User: The target is lactoylglutathione lyase from Gammaproteobacteria.

Target sequence: MPPTRIHHINFVVRDLEEAMTRFEQALGVAPFEVIEHRPRGAQVARTRIGESWIVLVSPYDPESVPGRHLARHGEGFFLLSIGYDDIVKQLERLEASGVQVTDHKPRDGVLDWRVADFGEIHGVNLQFADDDN

Starting minibinder: MSPEDRERYARLIVEYARAYAEAREGDPAALERVIQLRIELREALGPRISRALQSEGFLRRFEAALRDPDGADAEVYRYALEALQ

This is the structural model for those sequences.
Amino acid sequence: MPPTRIHHINFVVRDLEEAMTRFEQALGVAPFEVIEHRPRGAQVARTRIGESWIVLVSPYDPESVPGRHLARHGEGFFLLSIGYDDIVKQLERLEASGVQVTDHKPRDGVLDWRVADFGEIHGVNLQFADDDN
Amino acid sequence: MSPEDRERYARLIVEYARAYAEAREGDPAALERVIQLRIELREALGPRISRALQSEGFLRRFEAALRDPDGADAEVYRYALEALQ
Repeated sequence: MPPTRIHHINFVVRDLEEAMTRFEQALGVAPFEVIEHRPRGAQVARTRIGESWIVLVSPYDPESVPGRHLARHGEGFFLLSIGYDDIVKQLERLEASGVQVTDHKPRDGVLDWRVADFGEIHGVNLQFADDDN
Repeated sequence: MSPEDRERYARLIVEYARAYAEAREGDPAALERVIQLRIELREALGPRISRALQSEGFLRRFEAALRDPDGADAEVYRYALEALQ
């Protein structure tokens, strides 16, 4: 099953509103929206560029995944999420091939996104997202 | 917060939400106003309240009210005053 697109890119930031402002000023993107339906442990905002989303993640729980990332790596690139028509089928394909994955089944992401973490490839945190187009 | 300040900030929230809607339609001048008002609202109301007012849920409700030609600003203003309690 081929991927559909780059679904979203997440960056970890310390101050959400400051980062929203700086990205908006630098890129001229549509203003970020702060997301209410999100994983616990971080404040999240997103904006759309073309078919893809830019996501800012500002952790307030240092034990969360993004909080640990912030502590180890500082601000910056966090993960790349690749869209598929059906991430269950993508996970099944990897399992049949003996490929290890972090998430064996989809979970809720921000808002109405369904995602599954693959893990790390050459230092890149990869995730799958249901692209139900 | 005084009643005058509450009303003043409620009006700024309406102005922010209107600029936000215009910026989402691609207006670069509206984006500059969104940024300026975000800074002002954060200074006046603190980061927690300012962030809540920028949430997708609040802005979506406001956008819906703005599309109502008979009552948009008054309804959004009243909603903003409730949020400032």

Advisor: Every structure and every effect on binding described here comes from computation, not experiment.

User: Binder Tyr20 rests on target Pro31, and binder Ile35 on target Glu24 and Gln25. Might Y20F+I35L be expected to bind more poorly?

Advisor: Yes, poorer binding is expected, with no reliable placement on the target. The lost hydroxyl or the shifted branching could be responsible.

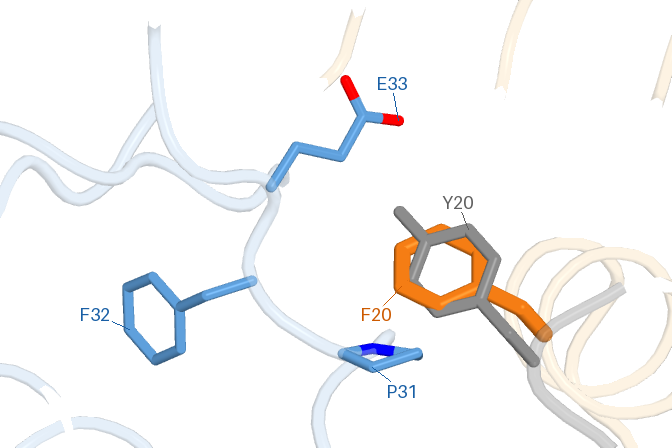
Y20F near target Pro31, Phe32 and Glu33, with the old side chain gray, the new orange and the target blue. The close-ups each come from a single predicted structure, whose polar contacts are dashed; only those that persist from model to model count as bonds in the text.

User: The binder's loop residue Ser55 hydrogen-bonds to target Glu36. Does S55H impair binding?

Advisor: No, predicted binding is about the same, and the swap is not kept. Histidine meets target Val34, Ile35 and the Glu36 backbone, perhaps an even trade.

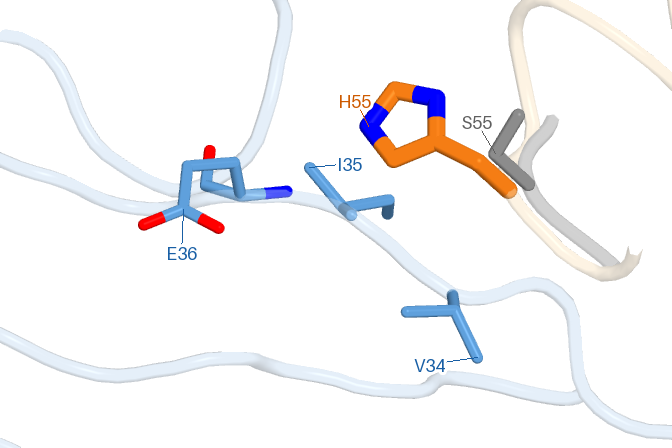
S55H beside target Val34, Ile35 and Glu36.

User: Binder Ile35 leans on the target's helix, and binder Arg60 sits near the like-charged target Arg46. What does I35K+R60K do to affinity?

Advisor: It lowers predicted affinity sharply, leaving no dependable pose. Lysine may pack less well than isoleucine, though neither swap is isolated.

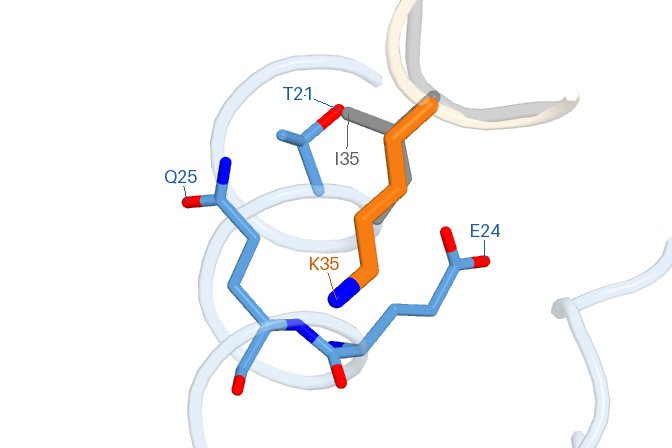
I35K overlaid on the earlier pose, by target Thr21, Glu24 and Gln25.

User: Leu31, in the binder's second helix, touches target Glu24, Gly28 and Pro31. Does L31E still hold on as well?

Advisor: No, it is predicted to hold far less well, and its placement is uncertain. It probably puts negative charge beside target Glu24 where nonpolar packing is needed.

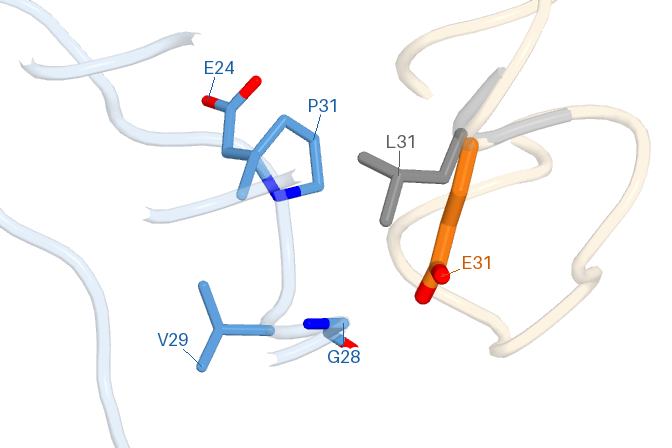
L31E overlaid on the earlier pose, by target Glu24, Gly28, Val29 and Pro31.

User: Binder Ala23 touches target Pro31, while binder Arg38 hydrogen-bonds to target Thr21 and pairs with Glu24. Does A23V+R38L weaken the interaction?

Advisor: Yes, greatly, in the prediction, and no convincing complex emerges. Leucine cannot make arginine's polar bonds, and valine may crowd the proline.

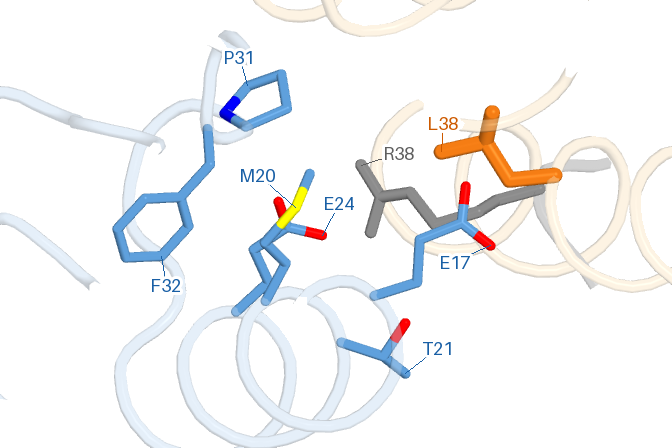
R38L overlaid on the earlier pose, by target Glu17, Met20, Thr21, Glu24, Pro31 and Phe32.

User: Binder Tyr20 and Leu31 both contact target Pro31. Might Y20A+L31N bind more poorly?

Advisor: Yes, poorer binding is expected, without a trustworthy pose. Both swaps probably strip nonpolar cover from the proline.

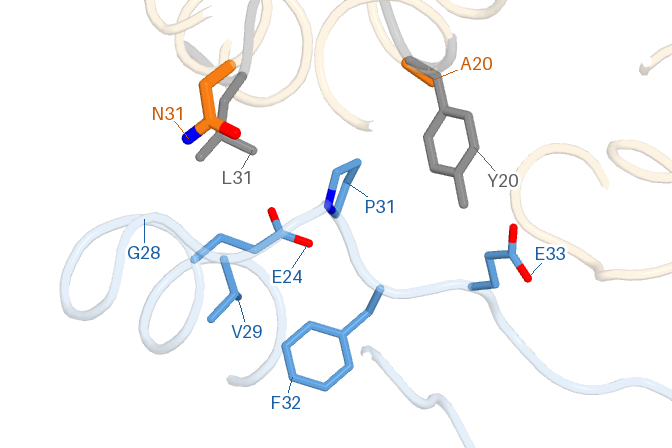
Y20A+L31N overlaid on the earlier pose, by target Glu24, Gly28, Val29, Pro31, Phe32 and Glu33.

User: Leu59, in the binder's fourth helix, only grazes target Glu33. Does L59K impair binding?

Advisor: No, modelled binding is left intact, but the starting design remains the current lead. Lysine also just brushes Glu33, forming no salt bridge. Binder Ser55 and Glu56 lose some contacts at no evident cost.

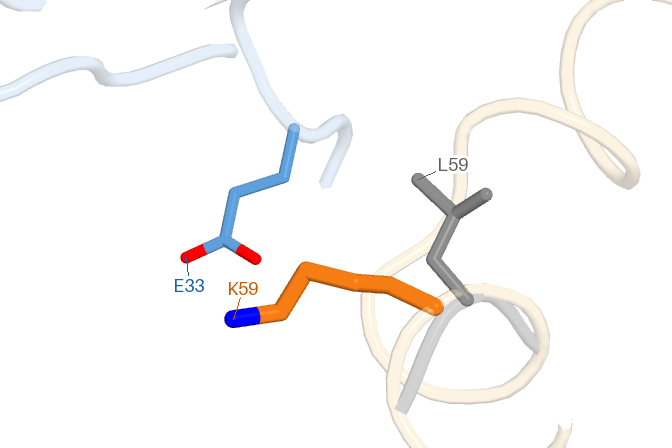
L59K beside target Glu33.

User: What does Y20E+R60A do to affinity, replacing the binder's ring on target Pro31 and its arginine near target Arg46?

Advisor: Predicted affinity falls steeply, and the binder finds no clear position. Alanine should remove a repulsion, so suspicion falls on exchanging the ring for an acid near target Glu33.

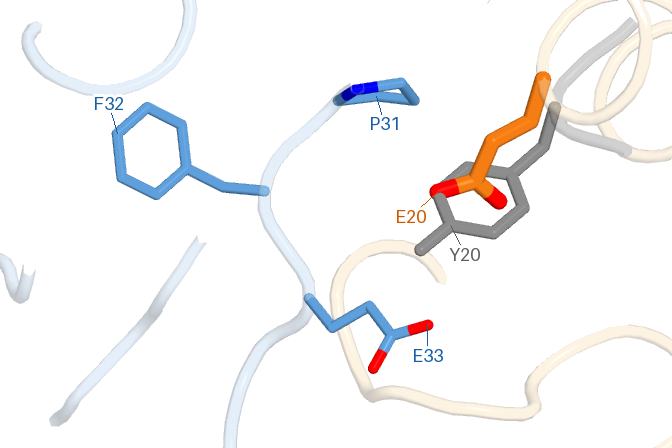
Y20E overlaid on the earlier pose, by target Pro31, Phe32 and Glu33.

User: Arg51, in the binder's third helix, touches target Gln43 and makes a backbone hydrogen bond with Glu17. The binder's loop residue Ala72 has no steady contact. Does R51I+A72D hold on as well?

Advisor: Yes, and far better by prediction, making it the current lead. Ile51 packs against target Glu17, Val34 and Gln43, and binder Arg60 gains a salt bridge to target Glu33. The nonpolar packing plausibly helps, though Asp72, still off the interface, may contribute.

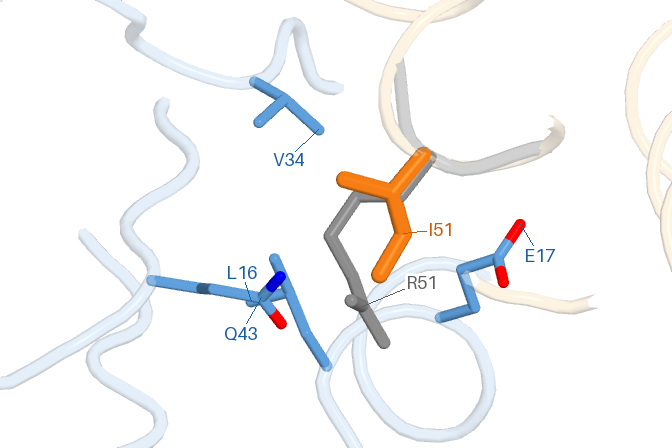
R51I among target Leu16, Glu17, Val34 and Gln43.

User: Binder Ser55 still bonds to target Glu36. Does S55T weaken the interaction?

Advisor: No, the modelled interaction tightens, and this becomes the current lead. Threonine keeps the hydrogen bond and also touches target Val34, probably through its extra methyl.

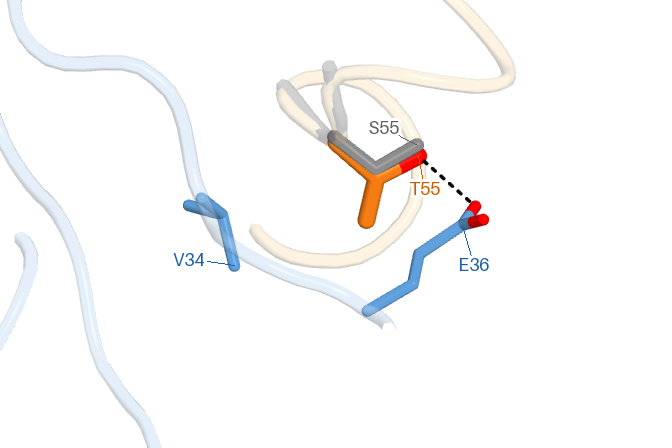
S55T beside target Val34 and Glu36.

User: Binder Arg42 forms salt bridges with target Asp15 and Glu17. Binder Glu56 touches target Glu33 and Leu111 and pairs backbones with Val34. Might R42L+E56N bind more poorly?

Advisor: Yes, much poorer binding is expected. Leu42 hardly reaches Glu17, while Asn56 keeps the backbone bond but leaves Leu111. The missing salt bridges are a likely cause.

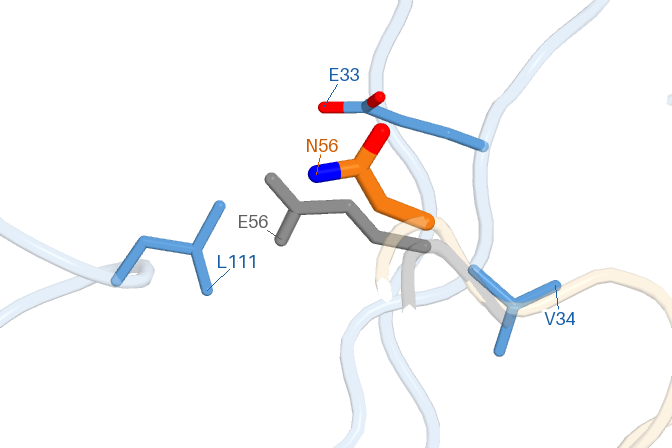
E56N near target Glu33, Val34 and Leu111.

User: Binder Ala52 and Tyr79, in the third and fifth helices, make no lasting target contact. Does A52R+Y79I impair binding?

Advisor: No, it improves predicted binding and becomes the current lead. Neither new residue engages the target, but binder Glu56 now pairs with target Arg46, and binder Leu59 settles on target Glu33. The benefit seems indirect.

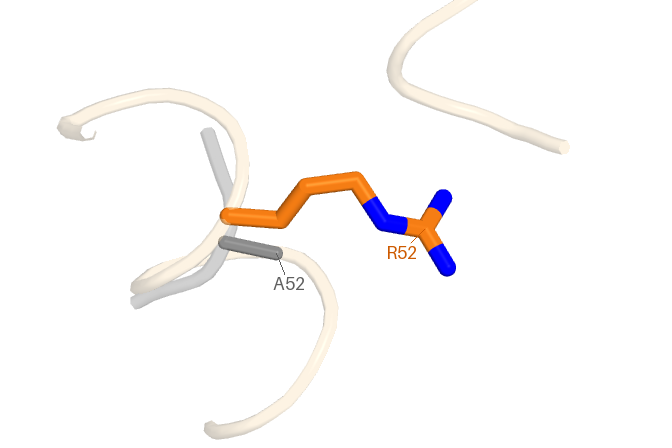
A52R, with no target residue close enough to draw.

User: Binder Leu45 and Tyr77, in the second and fifth helices, also lack steady contacts. What does L45G+Y77L do to affinity?

Advisor: It lowers computed affinity greatly. Neither replacement contacts the target; binder Leu59 leaves target Glu33, while binder Gln54 gains packing on target Val34. The binder's own fold may suffer.

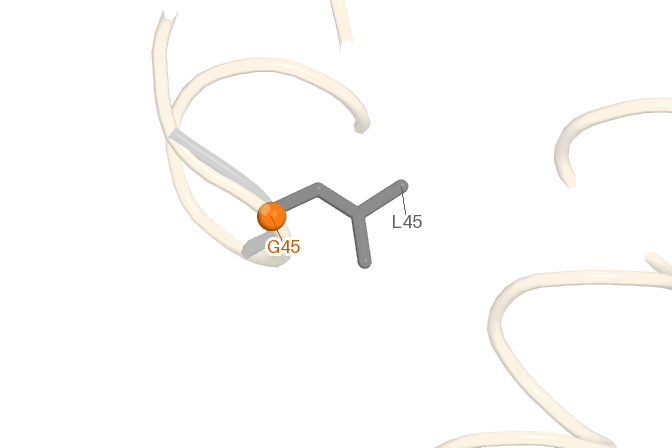
L45G, with no target residue nearby.

User: Binder Tyr20 now both covers target Pro31 and hydrogen-bonds to its backbone, while binder Val76 is off the interface. Does Y20W+V76A hold on as well?

Advisor: No, a weaker hold is predicted. Tryptophan touches target Pro31 and Glu33 but lacks that hydrogen bond, and binder Arg38 and Leu59 lose some packing. Ala76 may share the blame.

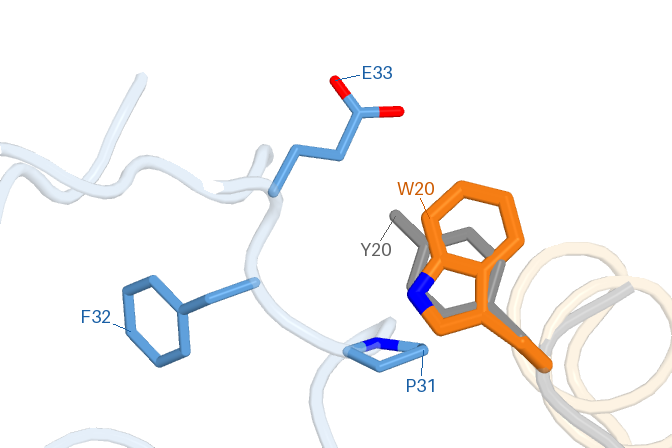
Y20W beside target Pro31, Phe32 and Glu33.

User: Binder Phe62, in the fourth helix, has no steady target contact. Does Y20W+F62Q weaken the interaction?

Advisor: Yes, severely in the model, with no credible pose. This fares worse than the previous tryptophan mutant, suggesting Phe62 supports the fold.

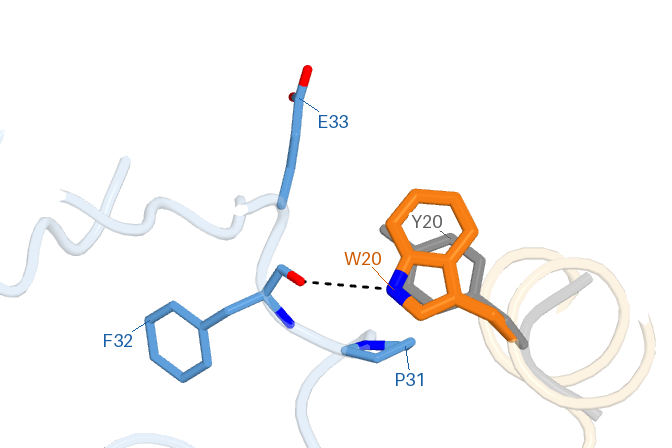
Y20W near target Pro31, Phe32 and Glu33.

User: Might L45G alone, away from the interface, bind more poorly?

Advisor: Yes, poorer binding is expected, although binder Glu56 gains contact with target Leu111. Glycine probably loosens the helix carrying binder Arg38 and Arg42. The drop is smaller than with L45G+Y77L, so Y77L apparently adds harm.

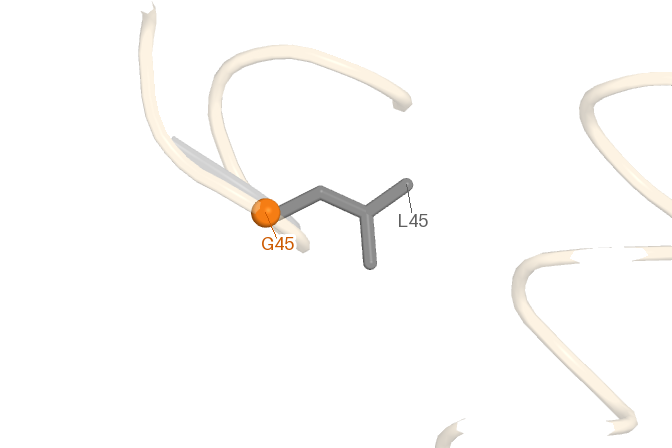
L45G, with no target residue in range.

User: Binder Thr55 touches target Val34 and hydrogen-bonds to Glu36. Does T55W impair binding?

Advisor: Yes, predicted binding is impaired. Tryptophan touches both residues but loses the hydrogen bond that serine, threonine and histidine each make with Glu36. New bonds from binder Tyr20 and Arg24 to target Glu33 apparently cannot compensate.

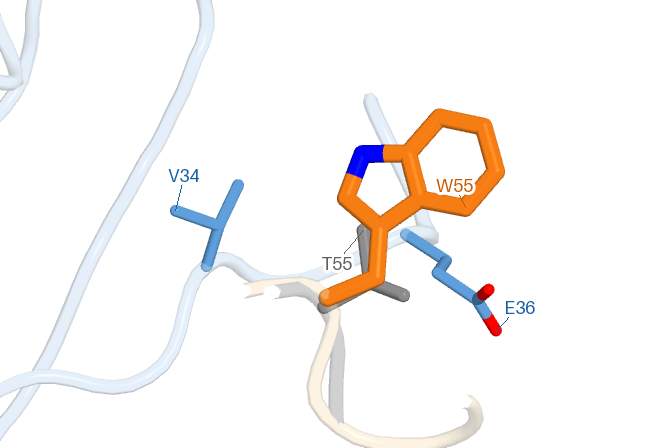
T55W beside target Val34 and Glu36.

User: Binder Gln54 hydrogen-bonds to target Glu17, binder Glu56 pairs with target Arg46, and both bond to the target Val34 backbone. What does Q54R+E56N do to affinity?

Advisor: It lowers predicted affinity greatly. The backbone bonds survive, and Arg54 reaches target Met20 and Glu24, but the links to Glu17 and Arg46 go, as does binder Tyr20's hydrogen bond. Those losses probably outweigh the gains.

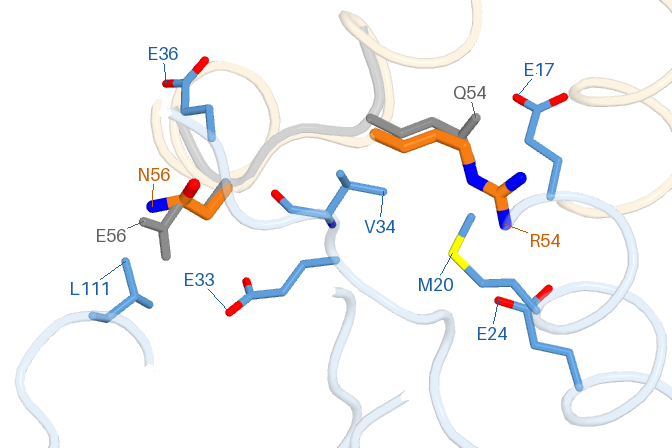
Q54R+E56N among target Glu17, Met20, Glu24, Glu33, Val34, Glu36 and Leu111.

User: Binder Ile35 rests on target Glu24 and Gln25, and binder Arg42 pairs with target Asp15 and Glu17. Does I35A+R42M hold on as well?

Advisor: No, it is predicted to hold far less well. Alanine only skims target Thr21 and Gln25, and methionine touches Glu17 without any salt bridge. Both losses plausibly matter, despite new contacts with target Glu33.

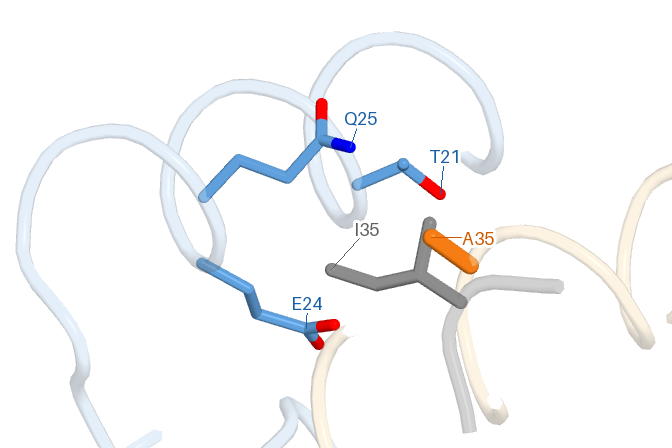
I35A near target Thr21, Glu24 and Gln25.

User: Which design comes out best?

Advisor: The current lead, carrying R51I+A52R+S55T+A72D+Y79I, has a confidently modelled interface and is predicted to bind far better than the start.

Its sequence: MSPEDRERYARLIVEYARAYAEAREGDPAALERVIQLRIELREALGPRISIRLQTEGFLRRFEAALRDPDGDDAEVYRIALEALQ

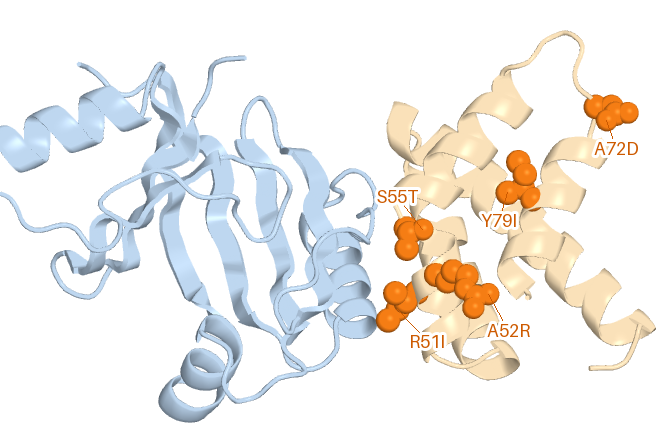
The final complex, target pale blue and binder pale orange, with changed side chains as orange spheres.

User: What does this target want from a binder?

Advisor: The predictions favor nonpolar cover around target Pro31 and the neighboring helix, from binder Tyr20, Ala23, Leu31 and Ile35. They favor arginines at binder positions 38 and 42, facing the acidic target Asp15, Glu17 and Glu24. Along the target loop around Val34, they favor binder Gln54 and Glu56, which pair backbones with it and reach target Glu17 and Arg46, plus compact, nonpolar Ile51 and a small hydrogen-bonding Thr55. Many of these preferences rest on paired swaps, so individual credit is uncertain.

They disfavor acids near target Pro31, uncharged replacements for the two arginines, tryptophan at binder position 20 or 55, and disturbing likely supports of the binder's fold such as Leu45, Phe62 and Tyr77.